# Side-chain changes in a minibinder against the phosphocarrier protein HPr

The surface covered by the binder on HPr, the phosphocarrier protein of the phosphotransferase system, was a largely nonpolar helical patch, bordered by a short loop and a strand bearing acidic residues. The binder, a helical protein of 90 residues, lay across it with its first two helices. All structures and all effects of sequence changes were inferred from computation, not measured.

Target sequence: MTEKVIVVKNRAGIHARPAAMIVQTAGRYDSRIFFKKDHEEINAKSIMGVITLGAAYNTEITISADGEDEEDAVNAIARLFETRFEEE

Starting binder sequence: SNYKFKNLSKREERIARMLMDESSERLDKLVELYNDEKEFKKAADRMFELGMDYIKVFYGSEDLMDNFRENFEELKKEKIAKFRAKIAKQ

In silico complex, binder last:
Amino acid sequence: MTEKVIVVKNRAGIHARPAAMIVQTAGRYDSRIFFKKDHEEINAKSIMGVITLGAAYNTEITISADGEDEEDAVNAIARLFETRFEEE
Amino acid sequence: SNYKFKNLSKREERIARMLMDESSERLDKLVELYNDEKEFKKAADRMFELGMDYIKVFYGSEDLMDNFRENFEELKKEKIAKFRAKIAKQ
Repeated sequence: MTEKVIVVKNRAGIHARPAAMIVQTAGRYDSRIFFKKDHEEINAKSIMGVITLGAAYNTEITISADGEDEEDAVNAIARLFETRFEEE
Repeated sequence: SNYKFKNLSKREERIARMLMDESSERLDKLVELYNDEKEFKKAADRMFELGMDYIKVFYGSEDLMDNFRENFEELKKEKIAKFRAKIAKQ
């Protein structure tokens, strides 16, 4: 299992477009992938889960992945956050 | 899992089923998170609005929106009943 703490740095937070990018990226990996926020755990491959997470600007989220490609999965999703989903 | 879809292509039906299954899963978690029925209903309504917005932005399909609305209404009734059953056991 691989875990990493990430922070939402795009001003709009996780709305429909970032949520779709997360789910598309997570779907490329075989690992189980979850986000944790405020004692909630949601499946990062679920659009309804991700979009309803309520992750605003500066929210801390823990990514976890468990599987053969877990490190690649965490790194790929973390990069979306690091590049702010190509938004301000 | 017994959703009633109308006027959808095979691809659209697949999308609708995915959204409904994911909504059901997420609502089950919300049933466990909330202790107040009004707050649970508000959270379910917010989920519905976000789902409708997602469909509008990425598919632009009135048929998908209509199907999501109709089936989500039934799903919400189911989950309110589940919520009430949970509260009654406390």

Each candidate carried one change and was compared with the parent sequence, meaning the best design at that point.

1. As a result of E22A, predicted affinity fell sharply. Glu22, in binder helix 1, had rested against target Ser46 and Met48 and hydrogen-bonded to the backbone of Ile47 and Met48. With alanine, no reliable bound arrangement emerged, suggesting that these bonds, which a methyl group cannot form, helped to position the binder.

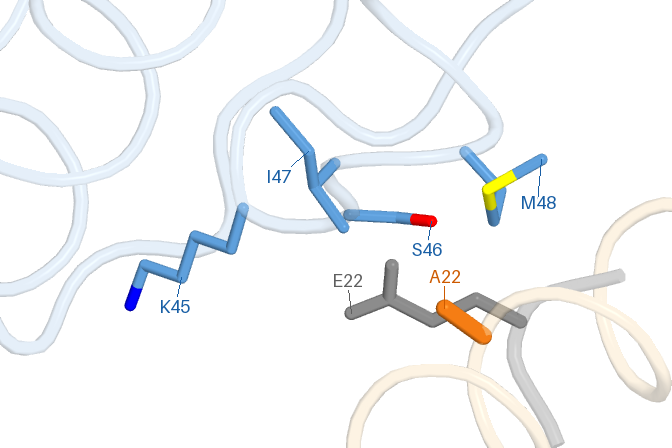
E22A is shown with target Lys45, Ser46, Ile47 and Met48, with the old side chain in gray, the new one in orange and target residues in blue. Throughout, dashed lines are the polar contacts of just the one model drawn; the discussion ignores those that don't recur across predictions.

2. The expectation from modelling was that R69K left binding essentially unchanged. Neither arginine nor lysine at this site in binder helix 3 made lasting contact with HPr, and the positive charge was conserved. The parent sequence was retained.

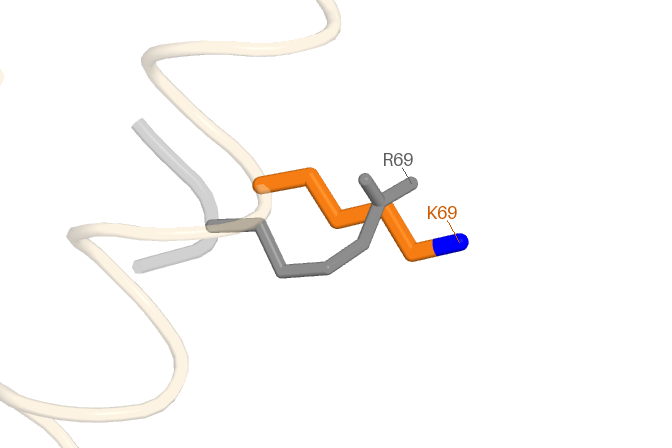
R69K is shown with no target residue near enough to be drawn.

3. The binder bearing M47T was predicted to engage the target less tightly than the parent sequence. Met47, in binder helix 2, had lain against target Met48 and Thr52, whereas threonine reached only Thr52. The shorter, more polar side chain probably covered this patch less fully.

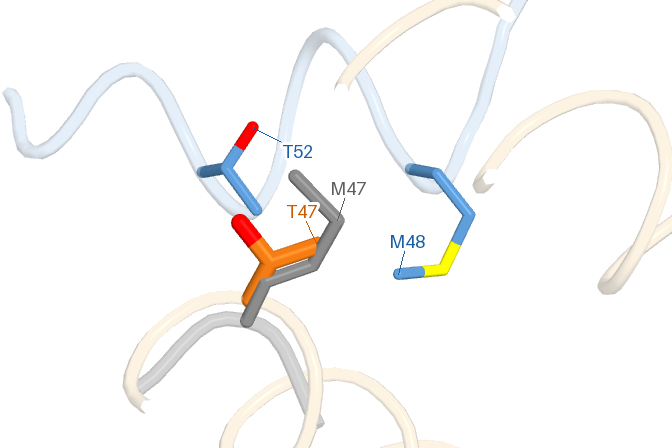
M47T is shown with target Met48 and Thr52.

4. With M47K, computed affinity decreased greatly. The contacts of binder Met47 with target Met48 and Thr52 gave way to a complex that could not be modelled with confidence. Lysine is about as long as methionine, so the likely difficulty was the burial of a charge at a site suited to nonpolar packing.

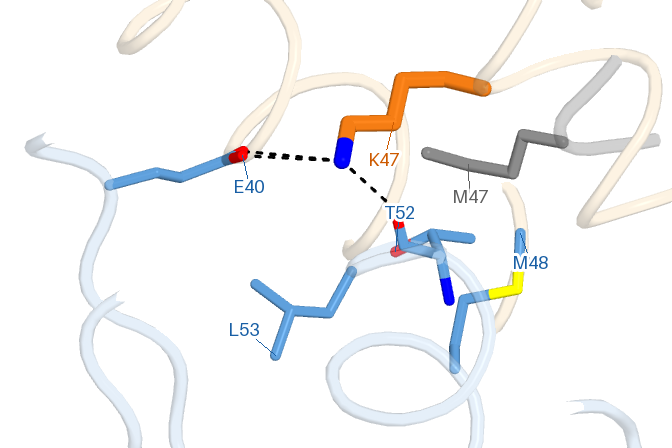
M47K is shown with target Glu40, Met48, Thr52 and Leu53.

5. The prediction for E22Q was that it strengthened binding. Glutamine preserved the packing against target Ser46 and Met48 and the backbone hydrogen bonds to Ile47 and Met48, while binder Arg26 gained contact with target Ile42. A neutral amide may have made the same bonds at a lower cost of shedding water than a carboxylate. This candidate became the parent sequence.

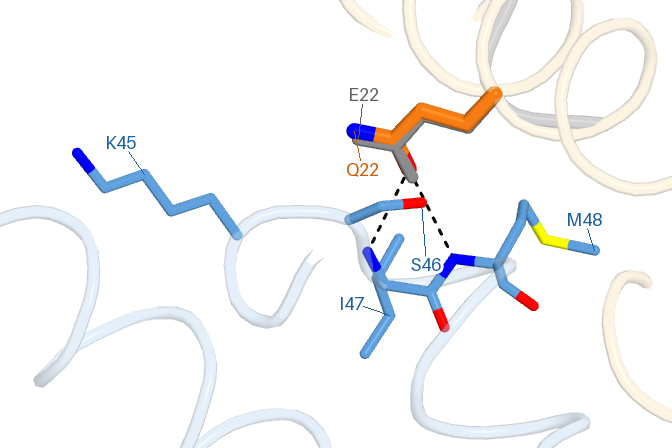
E22Q is shown with target Lys45, Ser46, Ile47 and Met48.

6. The Y54A binder was modelled as holding the target less tightly than the parent sequence. Alanine in binder helix 2 still met target Ile47 and Ile51, as tyrosine had, but the surrounding contacts shifted. Binder Leu19 and Met47 lost target Met48, and binder Gln22 lost its bond to target Ile47. New contacts from binder Arg26, Val57 and Phe58 apparently did not compensate, which suggested that bulk at position 54 helped to seat the helices.

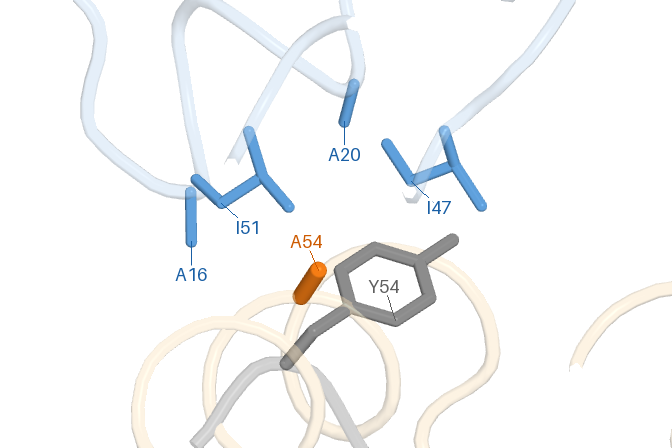
Y54A is shown with target Ala16, Ala20, Ile47 and Ile51.

7. Following Q22S, predicted affinity dropped steeply. Serine still touched target Ser46 and Met48 and bonded to the Met48 backbone, but no longer to that of Ile47. Among other gains and losses, binder Leu19 lost target Met48, and binder Arg26 lost its bond to the backbone of target Thr52. Serine was probably too short to reproduce the anchoring that glutamine provided.

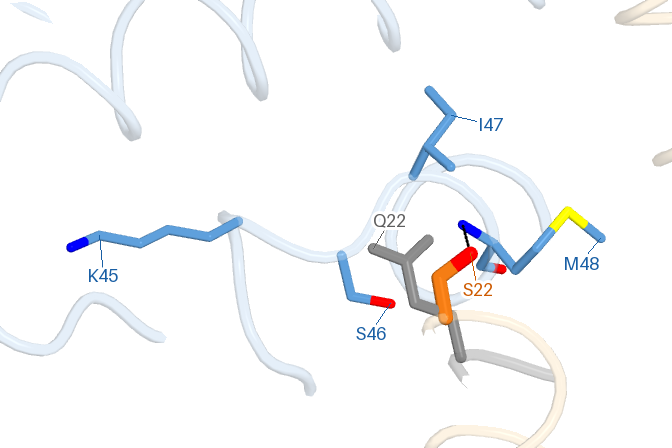
Q22S is shown with target Lys45, Ser46, Ile47 and Met48.

8. Modelling indicated that L50Y weakened binding. Both leucine and tyrosine, in binder helix 2, lay against target Ile51 and Thr52, but binder Lys29 lost its hydrogen bond to the backbone of target Glu41. The larger ring may have displaced the binder enough to disturb that edge of the interface.

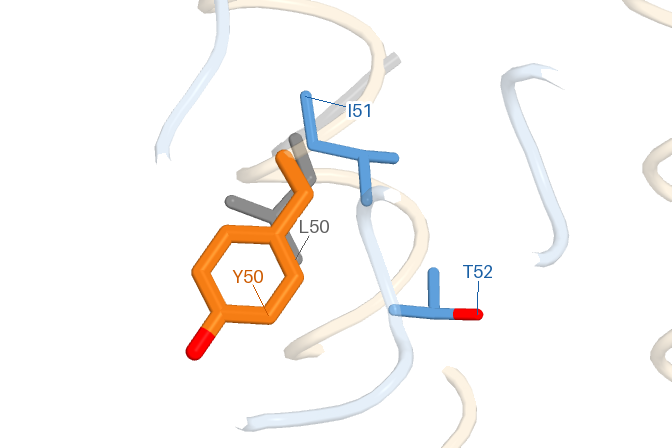
L50Y is shown with target Ile51 and Thr52.

9. The binder carrying L30Y was predicted to engage HPr more tightly than the parent sequence. Leu30, in binder helix 1, had only grazed target Glu40, and tyrosine brushed both Glu40 and Thr52. A ring with a hydroxyl might suit this partly polar rim, although such marginal contacts did not explain the gain. The change was carried forward alongside E22Q.

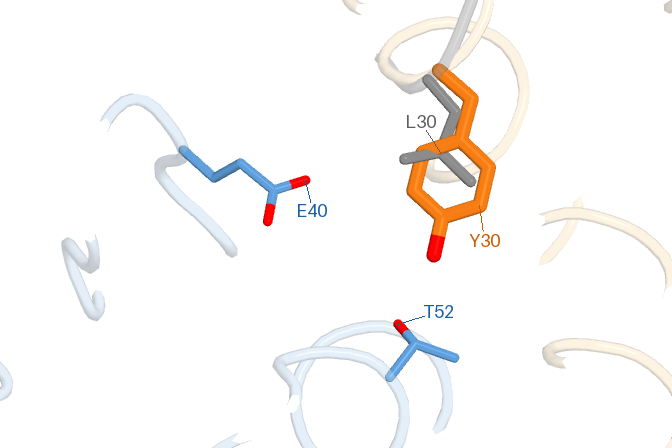
L30Y is shown with target Glu40 and Thr52.

10. As a result of K29Q, computed affinity increased. Lysine and glutamine at this site in binder helix 1 each hydrogen-bonded to the backbone of target Glu41. An amide is a natural partner for an exposed strand backbone, but the unchanged contacts left the cause unresolved. K29Q joined the parent sequence.

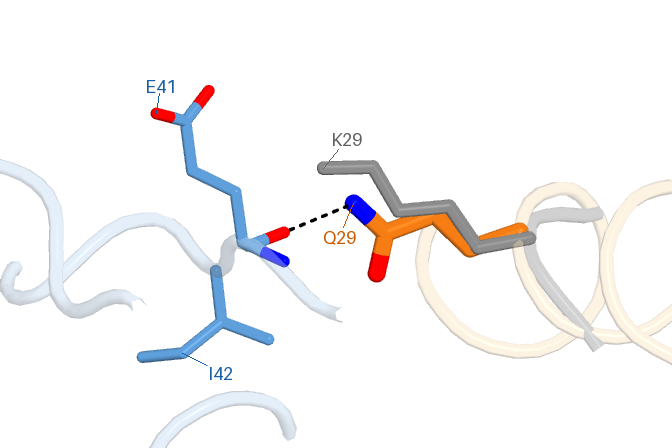
K29Q is shown with target Glu41 and Ile42.

11. R26V was predicted to weaken binding. Arg26, in binder helix 1, had formed a salt bridge with target Glu40, leaned on Ile42 and hydrogen-bonded to both the backbone and side chain of Thr52. Valine merely skimmed target Met48, Gly49 and Thr52, so the loss of that polar network was the probable cause.

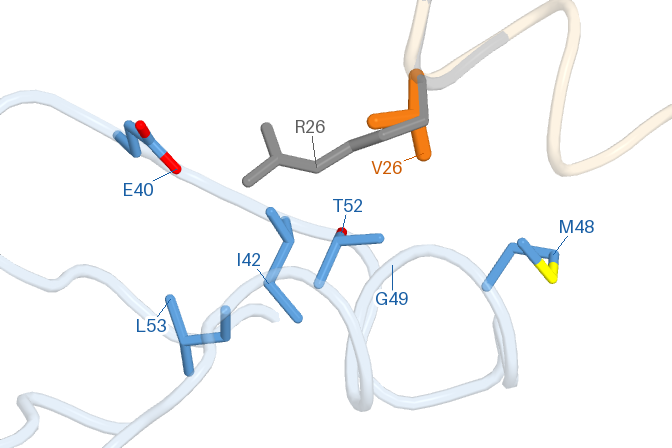
R26V is shown with target Glu40, Ile42, Met48, Gly49, Thr52 and Leu53.

12. The binder bearing K89A was expected to hold the target about as tightly as the parent sequence. Neither lysine nor alanine, near the end of binder helix 3, had a persistent partner on HPr. The change was not kept.

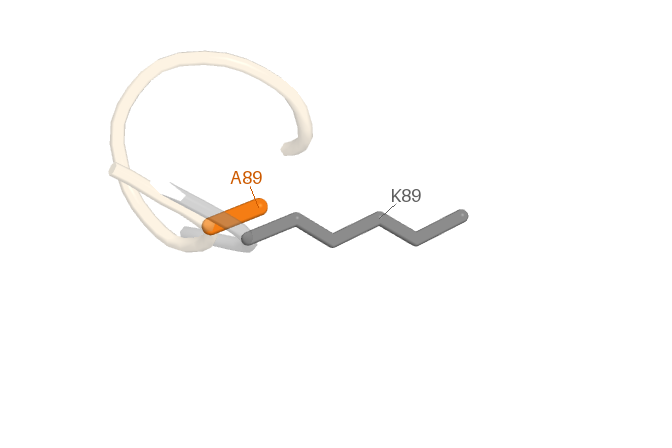
K89A is shown with no target residue near enough to be drawn.

13. After Y54I, predicted affinity held roughly steady. Tyrosine in this parent sequence contacted target Ile47, while isoleucine reached both Ile47 and Ile51, and binder Arg26 lost its bond to the backbone of target Thr52. Taken with Y54A, this implied that the site needed nonpolar bulk but not necessarily a ring. Tyrosine was retained.

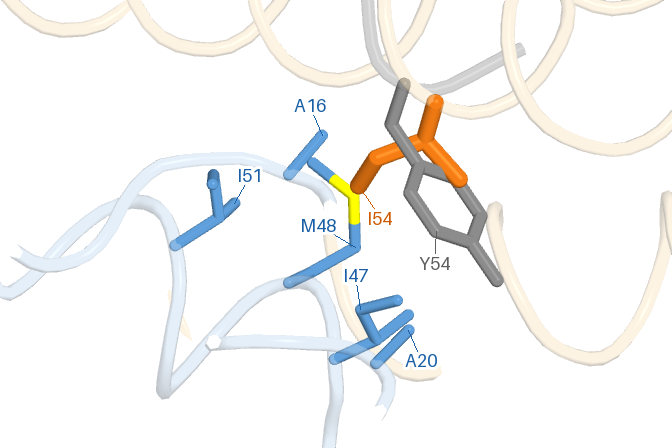
Y54I is shown with target Ala16, Ala20, Ile47, Met48 and Ile51.

14. The calculations suggested that R26H weakened binding severely. Histidine met target Ile42 and Gly49 and bonded to the Gly49 backbone, but lacked arginine's links to Glu40 and Thr52. Binder Arg46 picked up a bond to the backbone of target Thr52, while binder Gln29 lost its bond to target Glu41. A shorter, mostly neutral ring seemed unable to replace arginine's reach and charge.

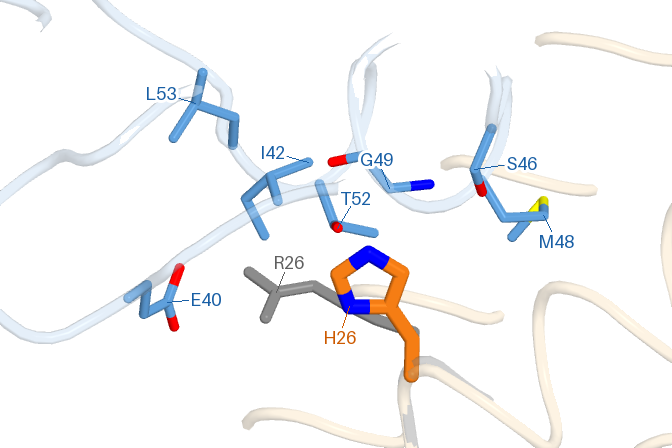
R26H is shown with target residues including Glu40, Ile42, Gly49 and Thr52.

15. The R26I binder was computed to engage HPr less tightly than the parent sequence. Isoleucine settled against target Met48 and Gly49 in place of arginine's polar network. Again binder Arg46 bonded to the backbone of target Thr52, and binder Gln29 lost target Glu41. Nonpolar packing appeared a poor substitute, though the contacts did not show why histidine had fared worse than isoleucine or valine.

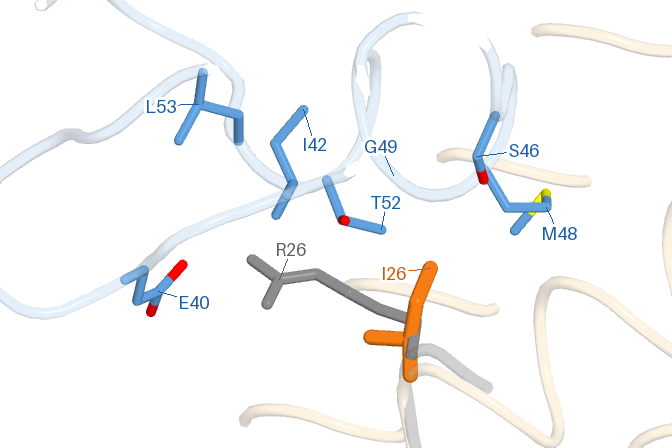
R26I is shown with target residues including Glu40, Met48, Gly49 and Thr52.

16. With S23V, modelled affinity stayed about level. Valine, in binder helix 1, pressed against target Met48, which serine had scarcely reached. Other binder side chains already surrounded that methionine, perhaps leaving little to gain, and serine was kept.

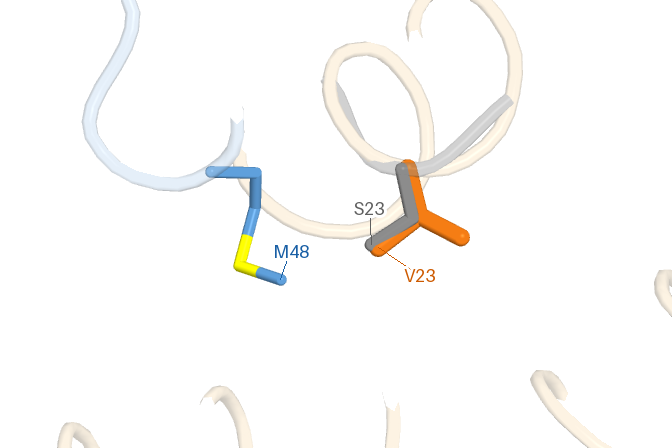
S23V is shown with target Met48.

17. The prediction was that M18R left binding much as it was. Met18, in binder helix 1, had made only glancing contact with target Ile47, and arginine found no stable partner. The position appeared peripheral, and the parent sequence stood.

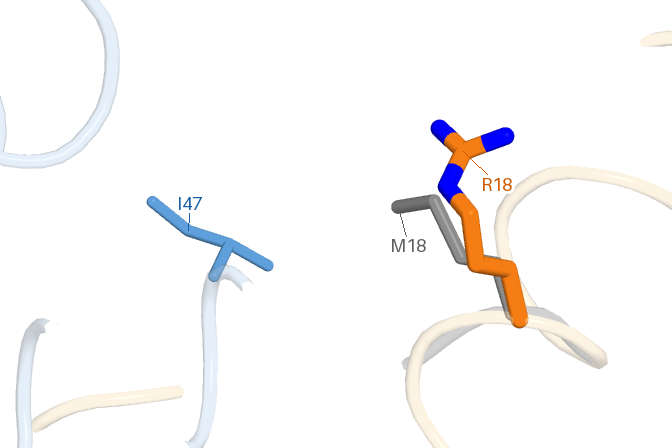
M18R is shown with target Ile47.

The best design overall combined E22Q, L30Y and K29Q. It ranked far above the starting binder in predicted binding, and its interface was modelled with confidence.

Final binder sequence: SNYKFKNLSKREERIARMLMDQSSERLDQYVELYNDEKEFKKAADRMFELGMDYIKVFYGSEDLMDNFRENFEELKKEKIAKFRAKIAKQ

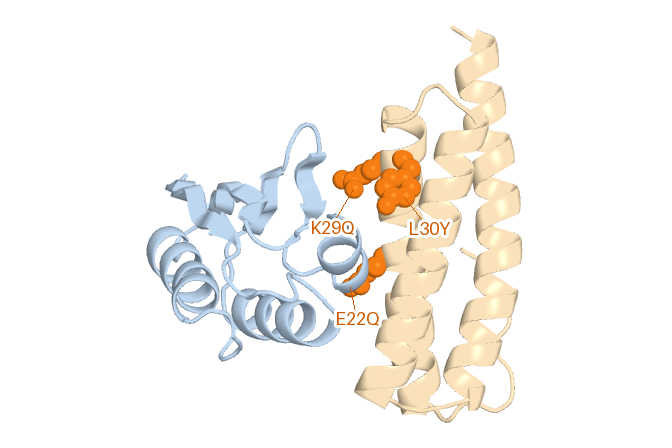
The final complex is shown with the target in pale blue, the binder in pale orange and the side chains that differ from the start as orange spheres.

Against this surface of HPr, the predictions favored polar anchors on binder helix 1 beside nonpolar packing from helix 2. Of the residues tried, they preferred glutamine at position 22 for the backbone of target Ile47 and Met48, arginine at 26 to span target Glu40 and Thr52, glutamine at 29 for the backbone of target Glu41, and tyrosine at 30 on the rim. Over target Ile47, Met48, Ile51 and Thr52, they favored methionine at binder position 47, leucine at 50, and tyrosine or isoleucine at 54. Binder Leu19, Leu33, Val57 and Phe58 also lined the interface but were never varied. The predictions disfavored short side chains at binder position 22, every tested replacement of Arg26, threonine or especially lysine at 47, tyrosine at 50 and alanine at 54.